# Mutating a minibinder against a response regulator receiver domain

The target is a response regulator receiver domain protein from Bacteriovorax sp. BSW11_IV.

Target sequence: MRQGPALMKKIYFIERDRFLREFYEGFGKKYGVECYTDDSGIESTYIIKDMAPDVISLDVKTAIEVGLDEMMNVLNEEVISQIPVVLIQNPDEDLPEVLAKRAKKVLVRPLAIERLIDDLLE

Starting binder sequence: MKKLTPKEALKEIKKLIDQFDKGEIDAESAFTKINKLVFSIDDEELFKKGIRLFNKFSKKVPKFPYSTDYLDDDQ

This is the structural model for those sequences.
């Protein structure tokens, strides 16, 4: 089990919707979780590696809009590939196979605020 | 910058929603202010009420993607 910085969990949200990013930031402050938000993940490998999040939360629509090849280049970077990815999607969205194979779990909206931390980290 | 009590925050959220309904502030400004107020509430019951108000507001604007459905409206 962790000894050092495990006192605070770190979540990296990749989400194009500005209002969802604002929601996640408020969520982190309320629950004492360090949340970083990013509208694309592209060109963010240094930031992600520096933060060393416990999990990357990836919005499926965002990944598709950004470009699956570009997104997978980030997620499969040597260091970042060690970080679990949890996908968040809407009920009627198709799930690209390349994302499904990389992720440990898929969450389908609507999400319950009271379960969100557990759903992302467990 | 002023600290609001949970009850004061909830009242301010209701005021912001009313201002939006009257066209006095735009949706983005209302969202940002309500979001900050809701997550400042440290009383669990009043926090849940704040989230319910926030959800009702968000549903009025189709582009807002909130989908927290565990909170009942006016049960």
């Amino acid at each position: 089990m962790r000894q050092g910085p495990a006192l605070m969990k770190k979540i990296y949200f990749i989400e194009r919707d500005r209002f969802l990013r604002e929601f996640y930031e408020g969520f982190g402050k309320k629950y004492g979780v360090e949340c970083y938000t990013d509208d694309s993940g592209i060109e963010s490998t240094y930031i992600i590696k520096d933060m060393a999040p416990d999990v990357i939360s990836l919005d499926v629509k965002t990944a598709i809009e950004v470009g699956l090849d570009e997104m997978m280049n980030v997620l499969n970077e040597e260091v970042i590939s060690q970080i679990p990815v949890v996908l968040i999607q809407n009920p009627d969205e198709d799930l690209p196979e390349v994302l499904a194979k990389r992720a440990k779990k898929v969450l389908v909206r609507p999400l319950a605020i009271e379960r969100l931390i557990d759903d992302l980290l467990e | 910058m002023k600290k609001l009590t949970p009850k004061e925050a909830l009242k301010e959220i209701k005021k912001l929603i009313d201002q939006f309904d009257k066209g006095e502030i735009d949706a983005e400004s209302a969202f940002t202010k309500i979001n900050k107020l809701v997550f400042s509430i440290d009383d669990e019951e009043l926090f849940k009420k704040g989230i319910r108000l926030f959800n009702k507001f968000s549903k009025k604007v189709p582009k807002f993607p909130y989908s927290t459905d565990y909170l009942d409206d006016d049960q």

Every structure and outcome here reflects how a prediction model sees the interface, and none comes from an experiment.

Trial 1. The reference, meaning the best design so far, is at first the starting binder. Its T32, in helix 2, hydrogen-bonds to target E22. Is T32R positive, negative, or null for predicted affinity?

Prediction: Negative, most likely. The variant cannot be placed on the target with confidence, so its contacts are unknown. Arginine may be too long for a site where a short hydroxyl side chain already reaches the glutamate.

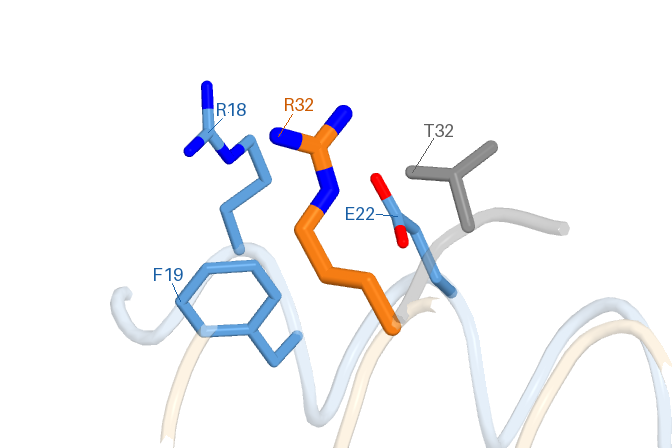
T32R near target R18, F19 and E22, with the old side chain gray, the new one orange and target residues blue. Only one of the repeated predictions is pictured each time, with dashes for its possible hydrogen bonds; the text goes by what most predictions agree on, which may be fewer bonds.

Trial 2. Binder N35 hydrogen-bonds to the backbone of target E22, binder F47 rests on target K30, and binder Y70 lies against target I113 and E114. Do N35Y, F47V and Y70W together raise, lower, or preserve modelled binding?

Prediction: They lower it sharply. No reliable arrangement of the complex emerges. Losing the amide's hydrogen bond, shrinking one aromatic side chain and enlarging another could each contribute.

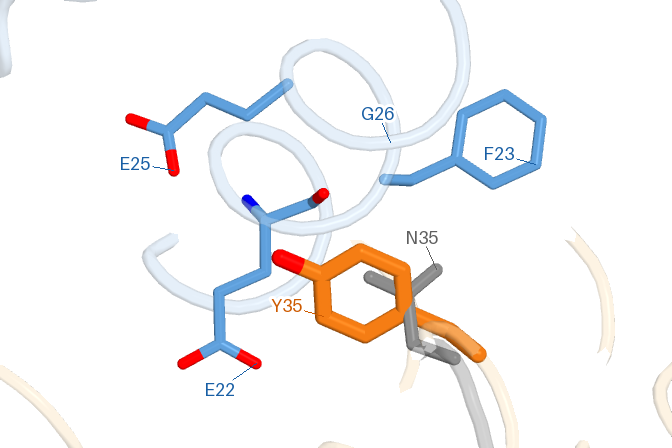
N35Y, overlaid on the reference pose, with target E22, F23, E25 and G26.

Trial 3. Binder F31, in helix 2, sits against target F19. Should you expect F31A to boost binding?

Prediction: No, expect a decline. The binder's position is uncertain, but a methyl group is unlikely to replace the contact between two aromatic rings, and target F19 may be left more exposed.

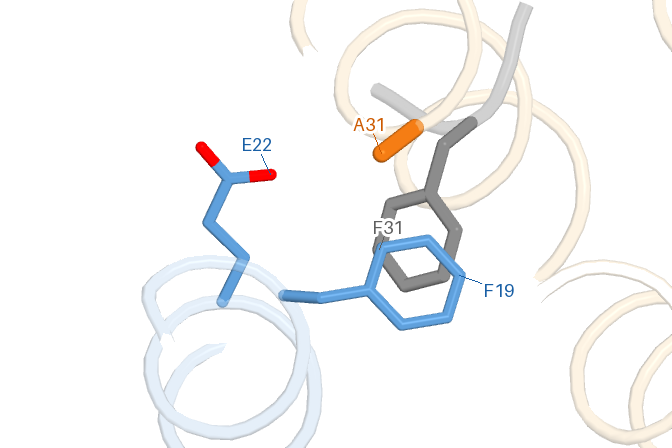
F31A beside target F19 and E22.

Trial 4. Binder F39 nestles among target F23, G26, F27 and K30. Binder F47 also meets that lysine, while binder P65 contacts target D17 and L20. How would you rate F39Q, F47E and P65H together for predicted affinity: positive, negative, or null?

Prediction: Strongly negative, most likely. There is no dependable structure to inspect. All three mutations make nonpolar contact residues more polar, which probably makes them costlier to bury.

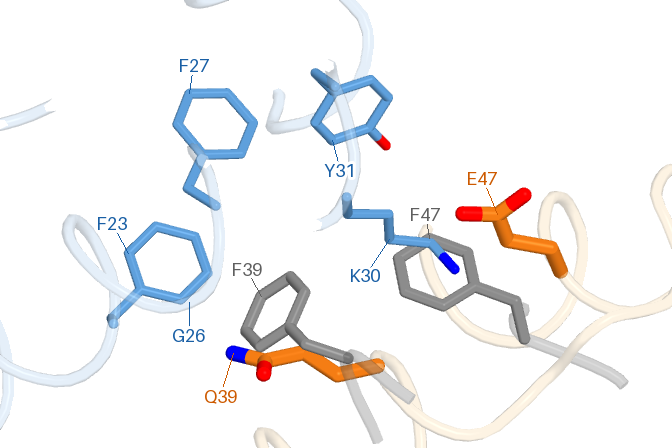
F39Q and F47E with target F23, G26, F27, K30 and Y31.

Trial 5. Binder E28 leans on target F19, binder I51 contacts target I113, and binder Y66 grazes target L20. Does combining E28T, I51G and Y66F raise, lower, or preserve computed binding?

Prediction: It lowers it greatly. The new contacts cannot be assigned. Glycine is a plausible culprit, since it removes a nonpolar side chain and may loosen helix 3, but its effect is not isolated.

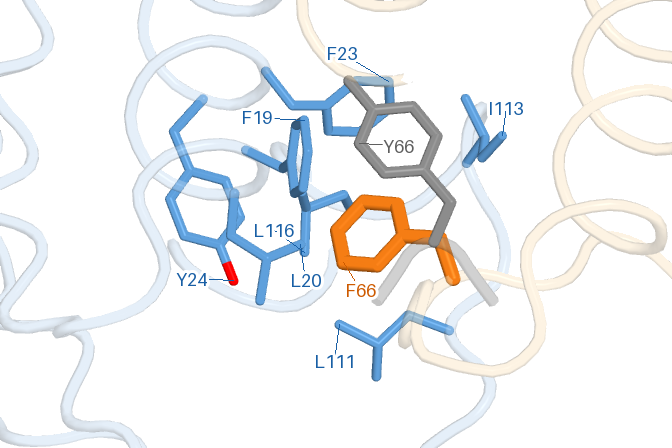
Y66F with target residues including F19, L20, F23 and L111.

Trial 6. Binder F39, in helix 2, touches target F23, G26, F27 and K30. Should you expect F39Y alone to boost binding?

Prediction: No, expect a steep decline. The variant finds no convincing placement. Tyrosine adds only a hydroxyl, which suggests that this largely nonpolar site lacks either room or a hydrogen-bond partner for it.

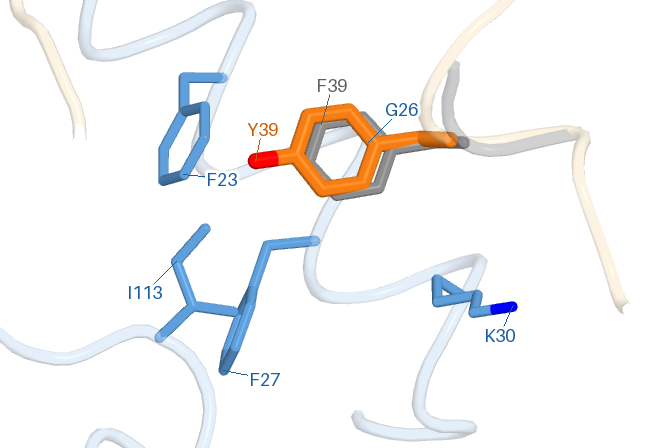
F39Y, overlaid on the reference pose, with target F23, G26, F27, K30 and I113.

Trial 7. Binder S67, in the loop after helix 3, only brushes target R109, P110 and L111. Is S67Y positive, negative, or null for predicted affinity?

Prediction: Positive, most likely. The tyrosine settles against target L20 and F23, and elsewhere binder E28 gains a salt bridge to target R18. The ring probably covers nonpolar surface that serine cannot reach. S67Y is carried forward in the new reference.

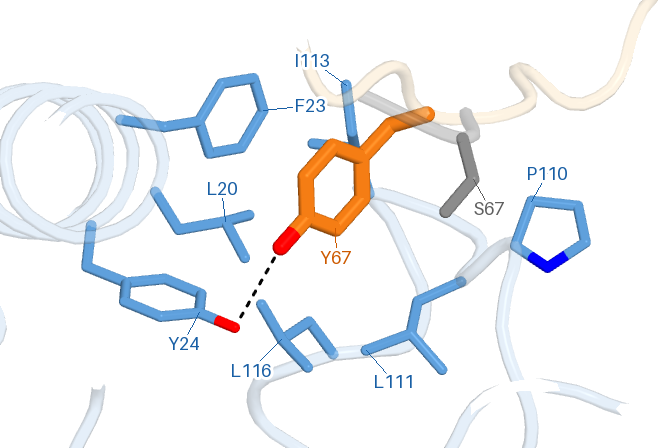
S67Y with target residues including L20, F23, P110 and L111.

Trial 8. Binder F39 contacts target F23, G26, F27 and K30. In binder helix 3, E44 has no consistent partner, K48 forms a salt bridge with target E114, and I51 now just grazes target I113. Do F39Y, E44D, K48R and I51A raise, lower, or preserve modelled binding?

Prediction: They lower it. The binder shifts, and its Y39 loses target F23 but keeps the other neighbors and makes a backbone hydrogen bond to target K30. Binder D44, R48 and A51 make no lasting contact. Some new packing appears, but the salt bridges to target R18 and E114 disappear, as do the hydrogen bonds from binder N35 and I41. Those losses may outweigh the gains.

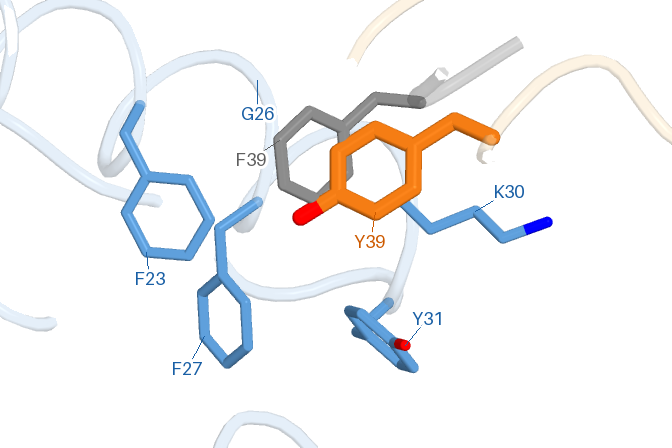
F39Y with target F23, G26, F27, K30 and Y31.

Trial 9. Binder F31 meets target F19, binder T32 hydrogen-bonds to target E22, binder F39 occupies the site around target F23 and F27, and binder K63 skims target D17 and F19. Should you expect a boost from F31E, T32S, F39Q and K63S?

Prediction: No, expect a large decline. The complex is too uncertain to read. Replacing two interface rings with polar side chains seems the likeliest cause, though the four effects cannot be separated.

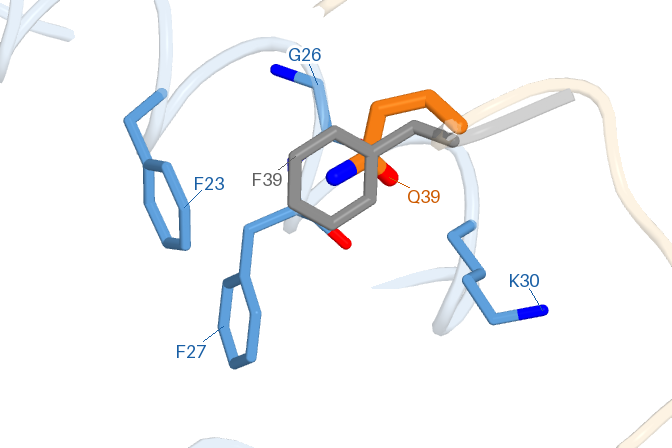
F39Q, overlaid on the reference pose, with target F23, G26, F27 and K30.

Trial 10. Binder I51 makes only glancing contact with target I113. Would you rate I51T positive, negative, or null for predicted affinity?

Prediction: Null, most likely. The threonine has no persistent target contact, and the binder sits differently. Isoleucine may contribute little in this reference, although the altered pose clouds that reading. The reference keeps I51.

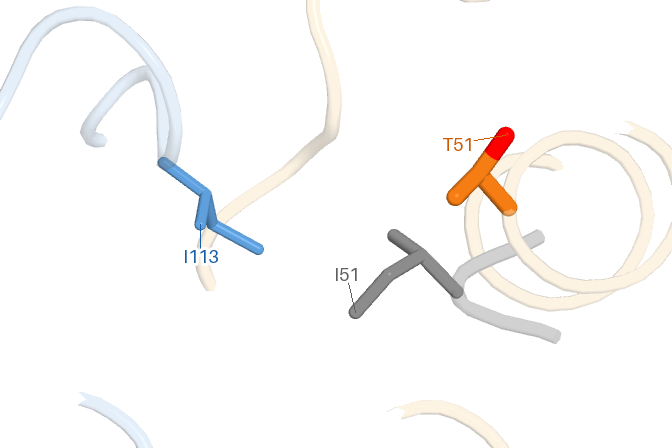
I51T beside target I113.

Trial 11. Binder F39 lies against target F23, G26, F27 and K30, binder E44 has no regular contact, and binder F64 rests on target F19. Do F39R, E44D and F64A raise, lower, or preserve computed binding?

Prediction: They lower it substantially. No trustworthy pose results. Arginine would bring charge into a mostly nonpolar site, and alanine would take a ring away from target F19, so either could be responsible.

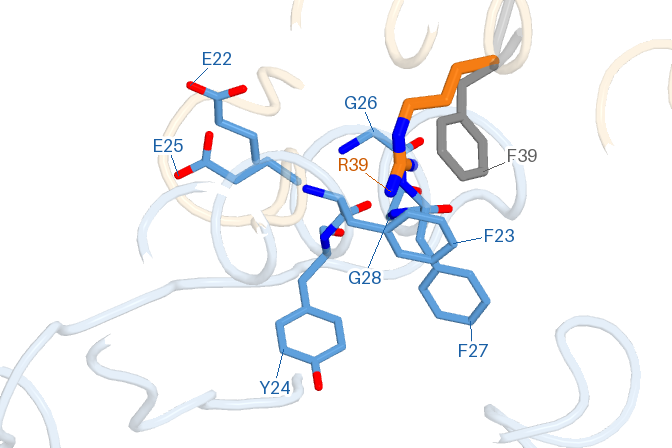
F39R, overlaid on the reference pose, with target residues E22 through G28.

Trial 12. Binder N35 hydrogen-bonds to the backbone of target E22, and binder E44 lacks a stable partner. Binder F54 lightly touches target F23, while binder Y66 now lies on target P110. Should you expect N35R, E44N, F54Y and Y66V to boost binding?

Prediction: No, expect a major decline. Without a credible placement, contacts cannot explain the result. One possibility is that the long arginine cannot reproduce asparagine's close approach to the target backbone.

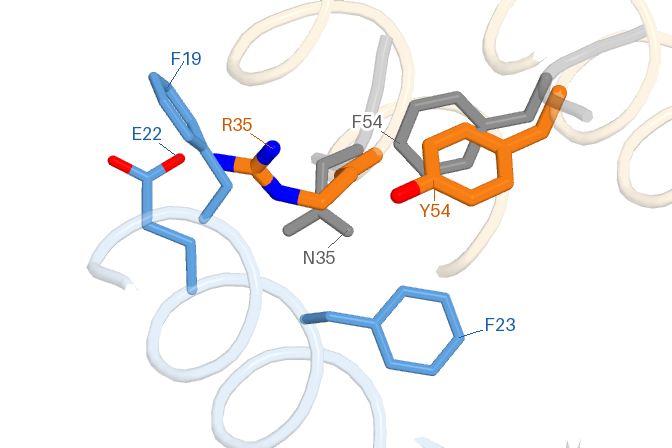
N35R and F54Y, overlaid on the reference pose, with target F19, E22 and F23.

Trial 13. Binder F39 sits among target F23, G26, F27 and K30, binder E44 makes no sustained contact, and binder P65 meets target F19 and L20. Are F39Y, E44K and P65L together positive, negative, or null for predicted affinity?

Prediction: Heavily negative, most likely. The binding geometry is unresolved. F39Y is damaging alone in trial 6 and may be so here, while losing proline could also make the loop more flexible.

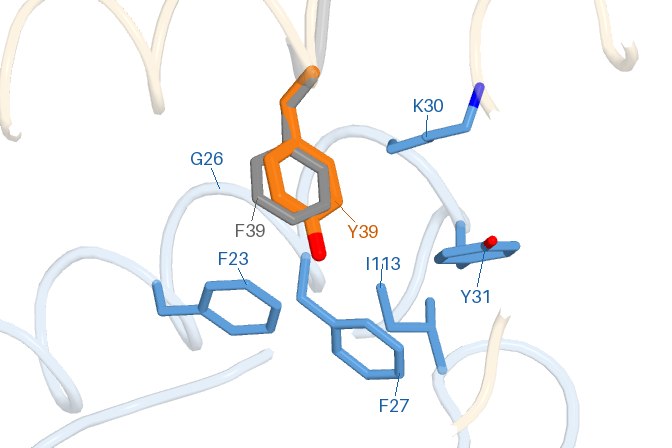
F39Y, overlaid on the reference pose, with target residues including F23, F27, K30 and I113.

Trial 14. Binder T32 hydrogen-bonds to target E22, binder T68 skims target P110 through I113, and binder Y70 rests on target E114. Do T32S, T68P and Y70V raise, lower, or preserve modelled binding?

Prediction: They raise it. Serine keeps the hydrogen bond, proline fits against target F23, L111 and I113, and valine just brushes target I113. Binder N35, I51 and P65 gain packing against target E22, F23 and D17, respectively. Proline may help by covering nonpolar surface and stiffening the loop, but it is not tested alone. All three mutations enter the reference.

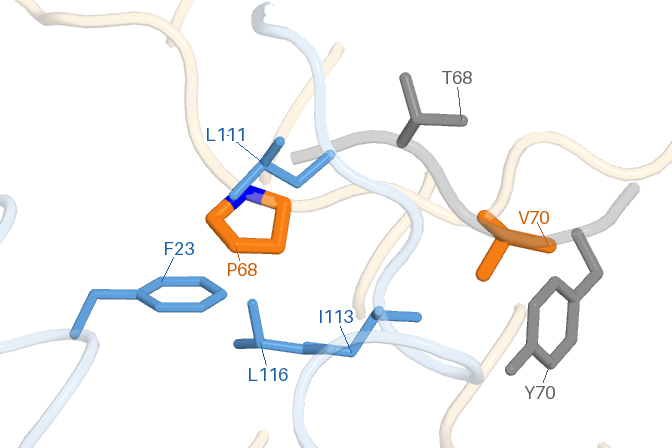
T68P and Y70V with target F23, L111, I113 and L116, the earlier binder overlaid on the variant's pose.

Trial 15. Binder E28 leans on target F19, and binder S40 has no consistent contact. In this reference, binder E44 grazes target Y31 and binder Y66 lies against target P91 and R109. Should you expect E28D, S40E, E44K and Y66N to boost binding?

Prediction: Yes, a boost is likely. Binder D28 still touches target F19 and forms a salt bridge with target R18. Binder E40 has no steady partner, binder K44 skims target E114, and binder N66 only brushes target L20, N90 and R109. Binder K63 gains contact with target F19, though it also comes near the like charge of target R18. The salt bridge may explain the gain, but no single mutation can be credited. All four are carried forward.

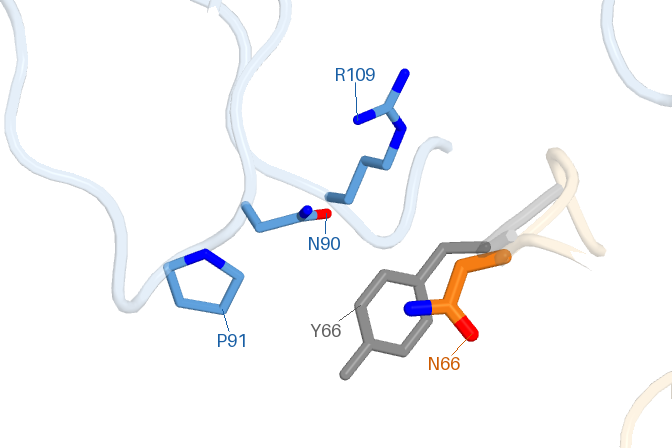
Y66N with target N90, P91 and R109.

Trial 16. Binder D28 pairs with target R18 and touches target F19, binder F31 meets target F19 and E22, and binder F39 contacts target F23, G26, F27, K30 and I113. Binder D69 hydrogen-bonds, backbone to backbone, with target L111 and I113. Are D28Y, F31Y, F39S and D69Y positive, negative, or null for predicted affinity?

Prediction: Strongly negative, most likely. The binder shifts. Its Y28 and Y31 touch target F19, but the salt bridge is gone. Binder S39 packs only against target F23, with a backbone hydrogen bond to target K30, and binder Y69 trades the backbone pairing for packing against target F23, L111 and I113. Binder S32 and N35 lose their hydrogen bonds to target E22 and engage target F19 instead. The new contacts apparently cannot make up for the lost ring and polar bonds.

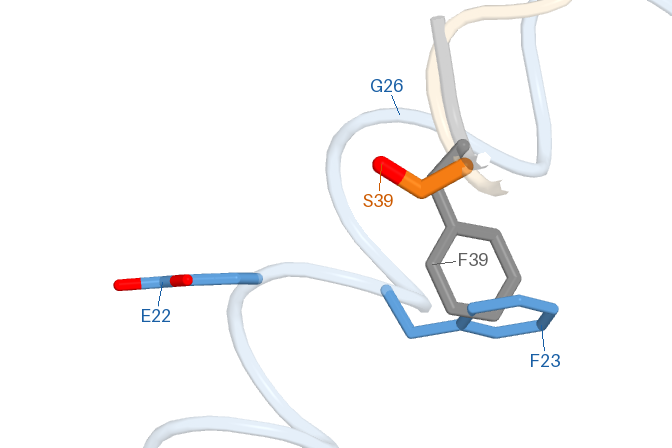
F39S with target E22, F23 and G26, the earlier binder overlaid on the variant's pose.

The best design overall comes from trial 15 and is predicted to bind far better than the start, with a confidently modelled interface. It carries E28D, T32S, S40E, E44K, Y66N, S67Y, T68P and Y70V.

Final binder sequence: MKKLTPKEALKEIKKLIDQFDKGEIDADSAFSKINKLVFEIDDKELFKKGIRLFNKFSKKVPKFPNYPDVLDDDQ

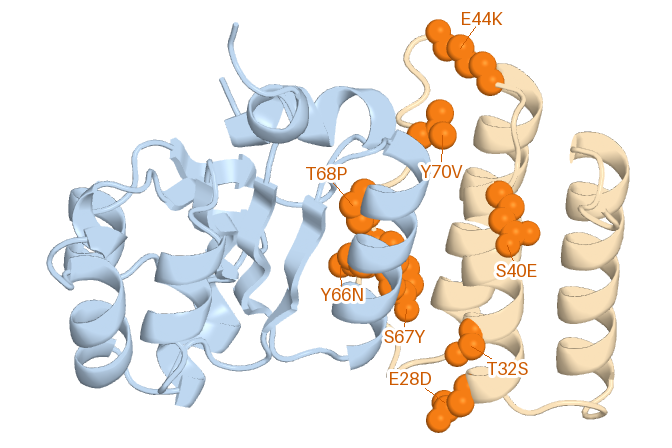
The whole final complex, with the target pale blue, the binder pale orange and side chains that differ from the start as orange spheres.

The predictions favor a binder that covers the target's nonpolar F19, L20, F23, F27, L111 and I113. On the binder, single mutations support phenylalanine at 31 and 39 and tyrosine at 67. Proline at 68 is favored as part of a group, and binder F47, I51, F54, F64 and P65 add further packing.

Around this core, the favored design uses short polar side chains: binder D28 for target R18, binder S32 for target E22, and binder N35 for that glutamate's backbone. Binder K48 pairs with target E114, while the backbone of binder D69 bonds to target L111 and I113.

Above all, the predictions argue against replacing binder F39, since every variant that does so fares worse, even with tyrosine. They also disfavor alanine at binder position 31 and arginine at 32. Bulky residues at 35 and replacements of binder F47, F64 or P65 deserve caution too, though that evidence comes only from combined mutations.